# Reading a minibinder interface on a GDSL-type esterase/lipase

The target is a GDSL-type esterase/lipase family protein from Bacilli, possibly a single domain of it.

Target sequence: MTNLVLFGDSITAGMTDGYPSPIFSNEIRKYFPNIEILNRGVPGDRTDLALSRIQADVIQSSPDIVTIFFGTNDVTDEGPDYQTFISNIKEMVTLIGIKKCILITPGITGISLQTTLS

The starting minibinder has 93 residues: MKKYPKISDRDDGSISITITLRHYDEETGEEYDYDFIYTFPNDPNDEITLEDYKEFMKQVKEKYGEDFPLNPELEEDTFTNGDKSLTVRRRKR

In silico complex, binder last:
Amino acid sequence: MTNLVLFGDSITAGMTDGYPSPIFSNEIRKYFPNIEILNRGVPGDRTDLALSRIQADVIQSSPDIVTIFFGTNDVTDEGPDYQTFISNIKEMVTLIGIKKCILITPGITGISLQTTLS
Amino acid sequence: MKKYPKISDRDDGSISITITLRHYDEETGEEYDYDFIYTFPNDPNDEITLEDYKEFMKQVKEKYGEDFPLNPELEEDTFTNGDKSLTVRRRKR
């Protein structure tokens, strides 16, 4: 089946008043308005933790497109250093397939999308 | 604009956003997922607005209480708001 998987943390899940909401998914729909969305945001997640669930939560859904949005929790004292964070992102891209991945970065006024890692 | 395909099991003209939360029950050792499946017309001008979200949460909380995803009577139930719906489903991981 054709779908878009959103891979990320609490921001991706749209956590609002303790529950997941479509607020983040709605922003993604501005770029991909006619595709089914499977939101795999996990509150508190970091790239190192997320790698352990990528098979079950992302790859097994057979996505056509995957957005990858991490970093907020990775910058904590418990998170990976910057080099490891970058390596984790590259590993995710390798496992998913570079042509399917879109990296999301925070912008000054919103979310920025990037279609490839180099 | 590139046209994106729909999931084939949704040929009724609808589209969904599914958001999954994971829960681990430390007392039983069970892991399960709670799916929040928002379904609405497949129209680029349609979305689940914040107002729709609040209405769905009101209906769910009225039926299952403030701890609704952990309410043991909740296995799968569907709530409607016009032509939009929310299904909350617990499934074993």

The target's site comprises a strand running from E36 to G41, a loop bearing Y19, P20 and P22, and helical residues including N26, R29 and D57. All structures and binding effects described here are computer predictions, not laboratory measurements.

Edits always refer to binder residues. Each variant is built on the template, the best design so far, and compared with it.

## The first strand and its neighbours

Problem: I15, on the binder's first strand, rests against target N34, I35 and E36. Loop residue I48 touches target P22 and hydrogen-bonds through its backbone to N26. What does I15F/I48L do?

Solution: It scores far below the template, and no reliable bound arrangement emerges. Both edits preserve hydrophobicity, so shape may be the difficulty, though neither can be singled out.

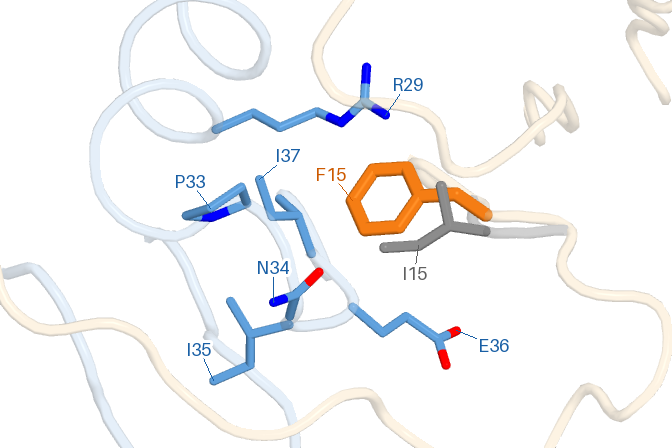
I15F is shown near target R29, N34, I35 and E36, with the old side chain gray, the new one orange and target residues blue. Each close-up shows one of several predicted models, with close polar atoms joined by dashes; some don't hold up in repeat predictions, and the text doesn't count them.

Problem: I19 contacts target P20, S21 and N39, while Y38, on the second strand, lies against target P22. How does I19V/Y38F fare?

Solution: The modelled interface improves, and this becomes the template. V19 keeps P20 and N39, and F38 keeps P22. Binder I17 now reaches P22 too, and binder Y53 hydrogen-bonds to P20's backbone. Shedding a methylene and a hydroxyl may let the binder settle around these prolines.

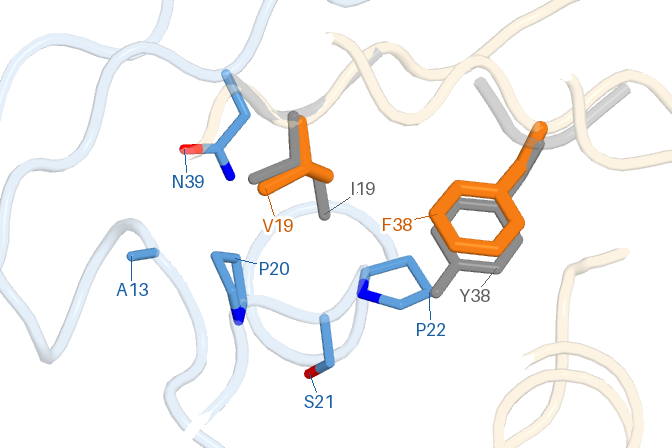
I19V/Y38F is shown with target P20, S21, P22 and N39.

Problem: I7 touches target N34, and T18 pairs through its backbone with target I37 and N39. What follows from I7R/T18V?

Solution: A weaker binder is expected. R7 still touches N34, and V18 keeps the pairing while adding target L38, but binder I17 loses target R29. The added nonpolar contact may not offset a shift along the strand.

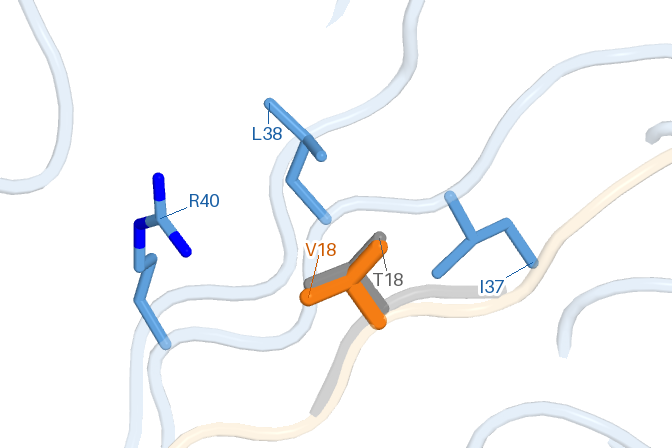
T18V is shown beside target I37, L38 and R40.

Problem: D46 hydrogen-bonds through its backbone to target R29, and helix residue D52 has no lasting target contact. Where does D46S/D52E land?

Solution: It scores above the template and replaces it. S46 retains the bond, E52 stays clear of the target, and binder V19 gains target A13. The contacts offer no clear explanation.

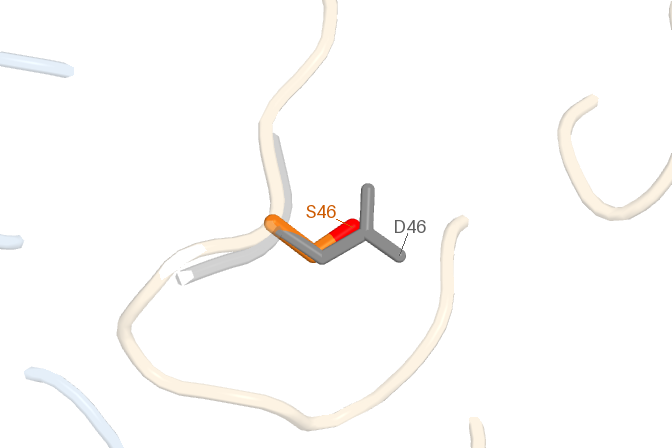
D46S is shown, with no target residue near enough to draw.

## Charges and contacts along the interface

Problem: D9 grazes target M1. R22 forms a salt bridge with target D57 but also lies near positively charged R53. What is the effect of D9R/R22M?

Solution: The modelled interface deteriorates sharply. R9 touches target N34, M22 makes no lasting contact, and binder I15 loses target E36. Losing the attraction to D57 plausibly outweighs any relief from R53, although D9R may contribute.

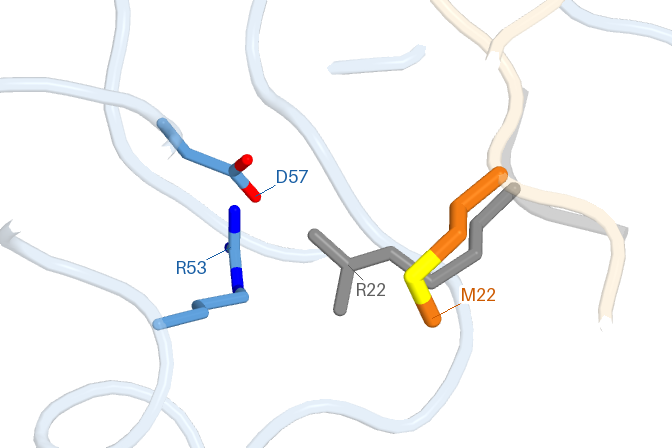
R22M is shown with target R53 and D57.

Problem: T18 pairs with target I37 and N39, and helix residue K54 only brushes target D17. How does T18M/K54N compare?

Solution: It is expected to be a much weaker binder. M18 keeps the pairing and reaches target L38, while N54 is out of contact. Binder T20 loses its hydrogen bonds to target N39 and R40, and I17 again loses R29. As with valine, a more hydrophobic residue at 18 may unsettle its neighbours.

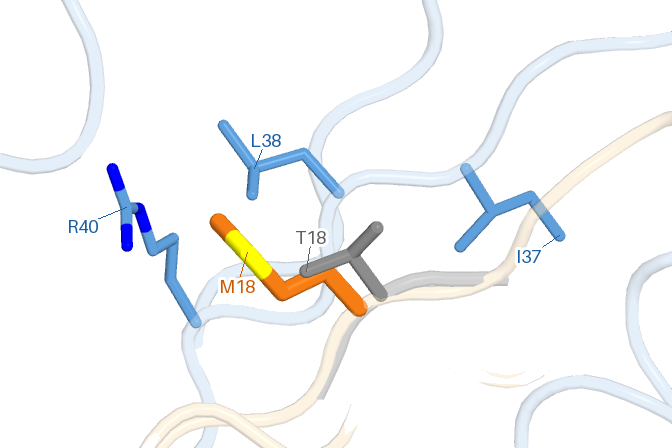
T18M is shown alongside target I37, L38 and R40.

Problem: Loop residue P5 rests on target I35, and I48 contacts target P22 and N26. What happens with P5N/I48Y?

Solution: The variant scores below the template. Y48 preserves both contacts, but N5 leaves I35 and binder P44 leaves target P33. Replacing rigid proline may loosen the binder's N-terminal loop, though tyrosine's bulk could also matter.

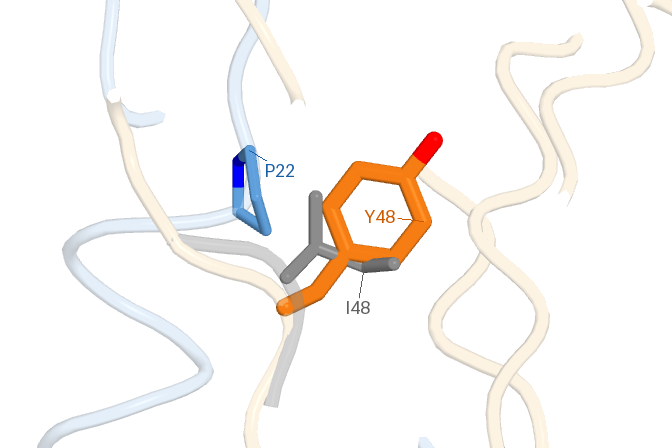
I48Y is shown next to target P22.

Problem: D12 has no persistent target contact, and S14 just grazes target E36. What does D12T/S14T change?

Solution: Predicted binding is about level, and the template stays. Both threonines remain peripheral. Binder R10 loses its salt bridge with target E36, suggesting that this pair is dispensable.

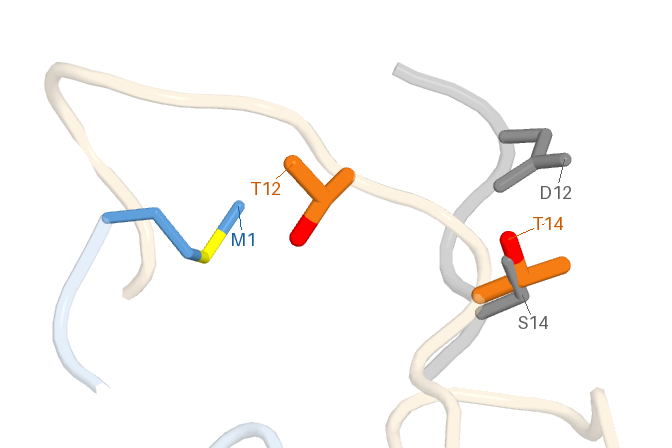
D12T/S14T is shown with target M1.

Problem: I17 nestles against target S25, R29 and I37. R91, on the fourth strand, sits near the like charge of target R40. How does I17W/R91E perform?

Solution: It falls far below the template. W17 adds target P22 and N26, and E91 has no lasting contact. However, binder S16 loses its backbone pairing with target I37. The large indole probably pries the strands apart, so a wider contact patch need not mean a better fit.

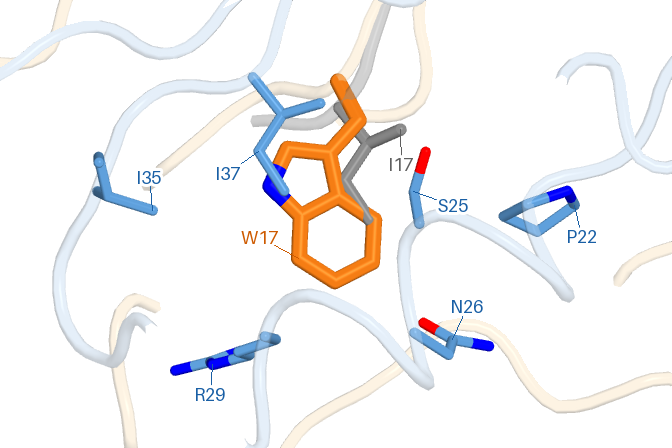
I17W is shown among target P22, S25, N26, R29 and I37.

Problem: T20 hydrogen-bonds to target N39 and R40, and R22 bridges to target D57. What comes of T20N/R22K?

Solution: The modelled interface is essentially as good as before, and the template is retained. N20 makes only glancing contacts, while K22 keeps the D57 bridge and touches target V42. Set beside the methionine variant, this suggests that positive charge matters more at 22 than arginine itself.

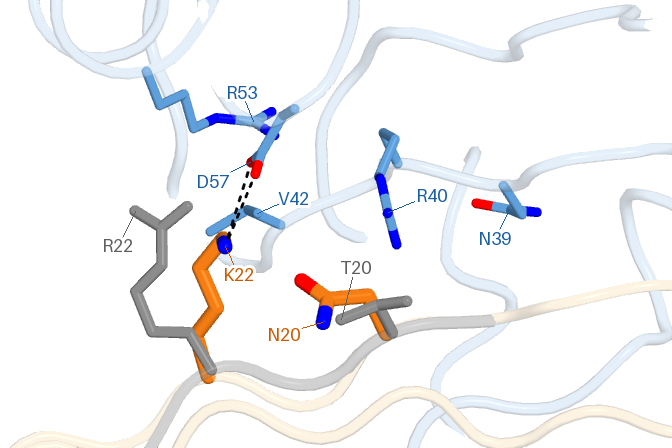
T20N/R22K is shown with target N39, R40, V42 and D57.

## Around the ends of the binder's strands

Problem: I15 lies against target N34, I35 and E36, while D67 brushes target Y19. What is the result of I15E/D67Y?

Solution: Binding is predicted to weaken. E15 trades its packing for a salt bridge with target R29, and Y67 still only brushes Y19. Binder I17 loses R29, and R10 loses E36. The new charge pair seems a poor substitute for isoleucine's fit.

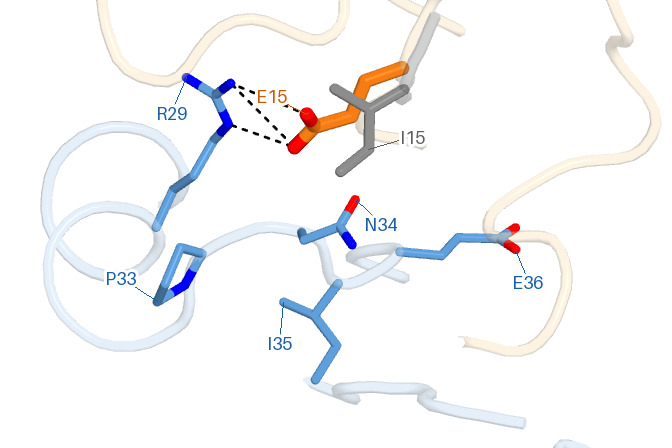
I15E is shown near target R29, N34, I35 and E36.

Problem: I15 covers target N34 to E36, and F40, on the second strand, leans on target R29. How does I15N/F40P turn out?

Solution: The modelled interface deteriorates. N15 forms a backbone hydrogen bond to R29, P40 loses contact, and the bonding to target E36 shifts from binder S16 to S14. The strand pairing appears rearranged, perhaps through lost packing at 15 or because proline suits strands poorly.

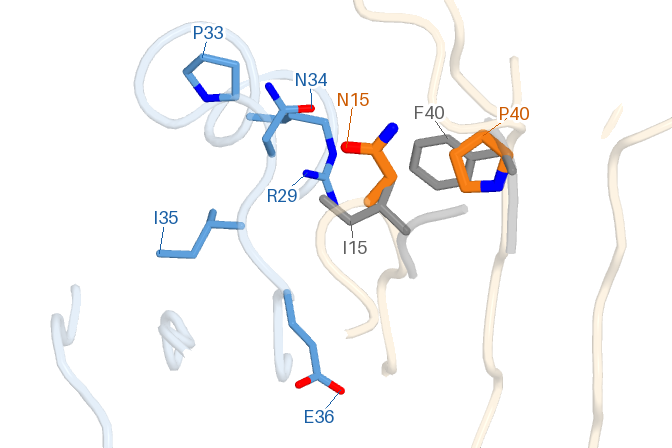
I15N/F40P is shown with target R29 and P33 to E36.

## The binder's helix, loops and sheet

Problem: P5 touches target I35, and helix residue M57 lies against target Y19. What does P5V/M57Y bring?

Solution: It scores far below the template, without a dependable docked structure. Tyrosine might crowd Y19, or the loop might need proline, which fits the asparagine result too. The causes cannot be separated.

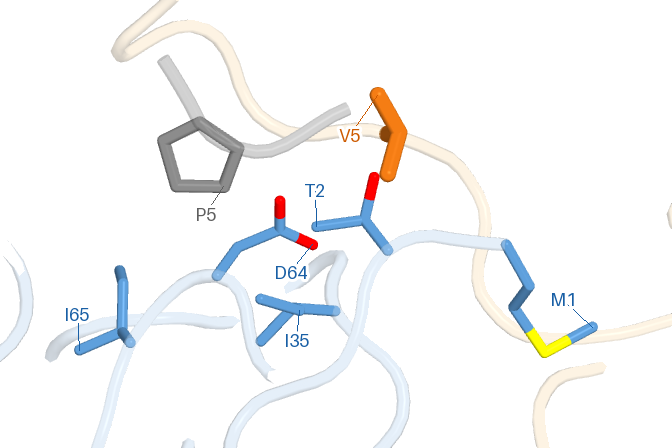
P5V, overlaid on the earlier design's pose, is shown near target M1, T2 and I35.

Problem: Neither helix residue V60 nor loop residue L70 makes sustained contact with the target. How does V60I/L70N compare?

Solution: It is expected to be a stronger binder and becomes the template. Neither new residue engages the target. Binder L21 gains target Y19, while V19 loses target A13 and T20 loses its backbone pairing with target N39. An indirect effect on the binder's own packing is possible, but the contacts do not settle it.

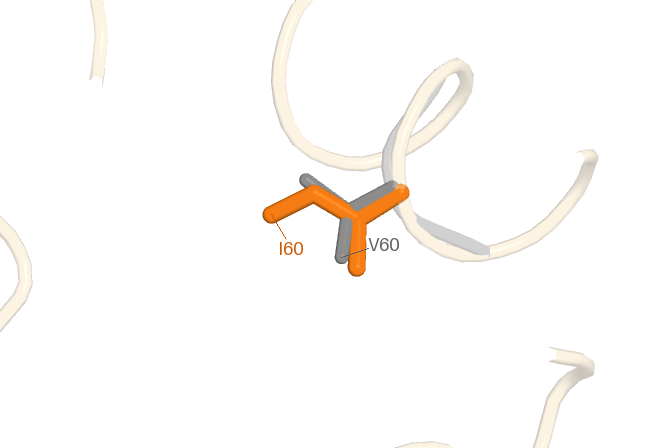
V60I is shown, with no target residue close enough to appear.

Problem: S14 skims target E36. S16 hydrogen-bonds to E36 and pairs with the backbone of target I37. What follows from S14D/S16K?

Solution: The modelled interface deteriorates greatly. K16 keeps the pairing and touches E36, but forms neither the former hydrogen bonds nor a salt bridge with it. D14 is out of contact, and binder I15 loses target I35 and E36. Serine's short reach probably suits this spot, and aspartate near E36 may add repulsion.

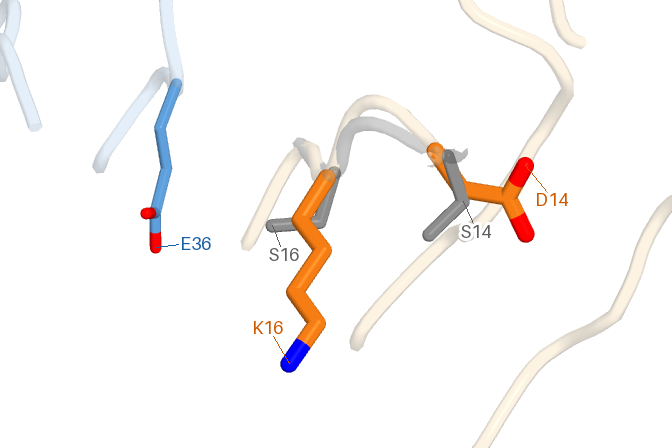
S14D/S16K is shown beside target E36.

Problem: S46 makes a backbone hydrogen bond to target R29, and loop residue F68 rests on target Y19. Where does S46F/F68H land?

Solution: Far below the template. F46 keeps the bond, but H68 leaves Y19, as does binder L21. Binder I17 also loses target R29, and Y53 loses target T16. Polar histidine may break up the hydrophobic cluster around Y19, although S46F could share responsibility.

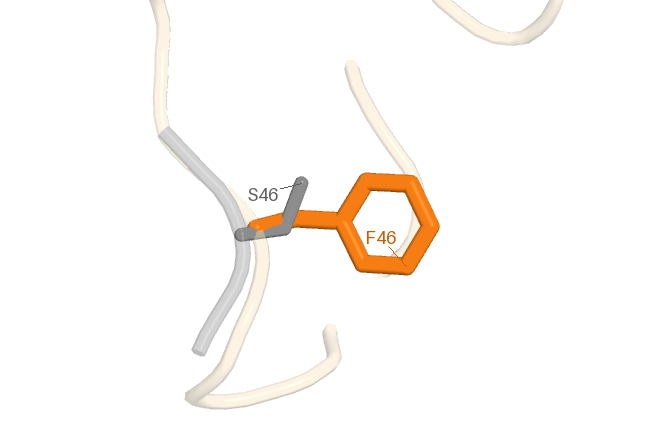
S46F is shown, with no target residue within drawing range.

Problem: I17 contacts target P22, S25, R29 and I37. Helix residue Y53 lies across target T16 and P20 to P22, hydrogen-bonding to the backbones of Y19 and P20. What does I17V/Y53R do?

Solution: A much weaker binder is expected, and no trustworthy complex is predicted. Arginine probably cannot reproduce tyrosine's combination of flat ring and well-placed hydroxyl, and valine may underfill position 17.

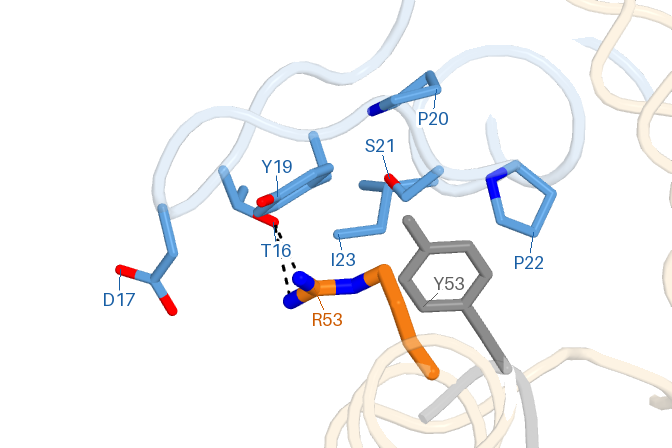
Y53R is shown with target T16, Y19, P20, S21 and P22.

Problem: L21 touches target Y19 and P20, and F38 covers target P22. How does L21F/F38A fare?

Solution: It scores below the template. F21 keeps both partners, but A38 no longer reaches P22. Binder Y53 loses target T16 and its bond to Y19, and binder D33 approaches the like charge of target D57. A new salt bridge from binder K54 to target D17 apparently cannot make up for the missing ring at 38.

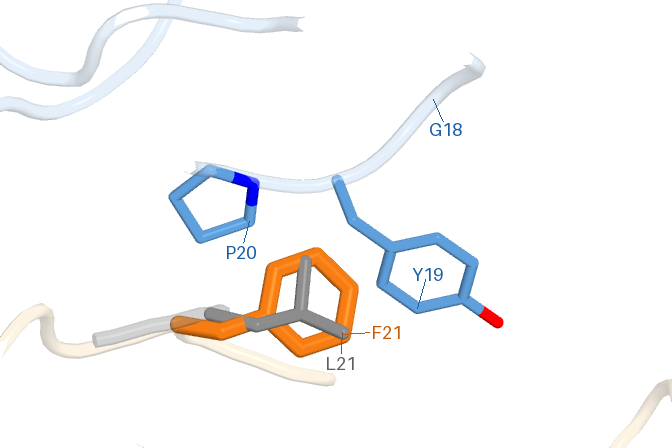
L21F is shown near target G18, Y19 and P20.

## What the target asks of a binder

The best design carries I19V/Y38F/D46S/D52E/V60I/L70N. It scores far above the starting design, and its interface is predicted with confidence.

Final sequence: MKKYPKISDRDDGSISITVTLRHYDEETGEEYDYDFIFTFPNDPNSEITLEEYKEFMKQIKEKYGEDFPNNPELEEDTFTNGDKSLTVRRRKR

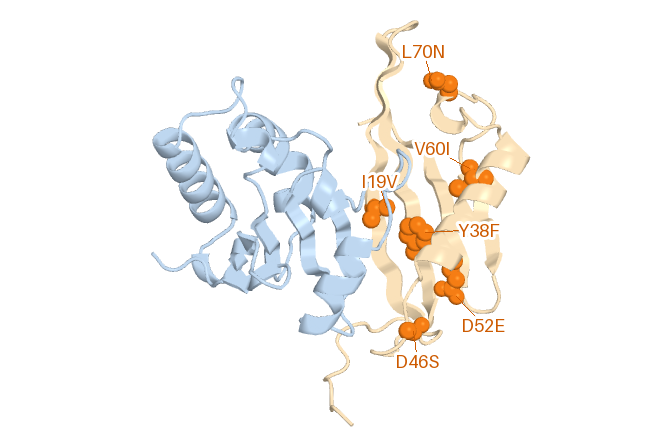
The final complex shows the target in pale blue, the binder in pale orange and side chains changed from the start as orange spheres.

Because the edits came in pairs, preferences at single positions remain inferences. The predictions favor a binder strand paired with target I37 and N39, with isoleucine at 15 and 17, small polar residues at 16 and 18, and compact valine at 19. Position 22 appears to need a positive charge, arginine or lysine, facing target D57.

Around target Y19, P20 and P22, the models favor hydrophobic cover from binder L21, F38, I48, M57 and F68, with Y53 supplying both a ring and hydrogen bonds to the target's backbone. They also favor keeping binder P5 in its loop and F40 against target R29. Binder positions 12, 14 and 20 tolerate the mild polar replacements tried.

The predictions argue against bulky aromatics at 15 and 17, polar residues at 15, a long side chain at 16, removing the charge at 22, and giving up the rings at 38, 53 or 68. Added contacts or salt bridges generally fail to compensate when the strand pairing or the packing around the target's loop is disturbed.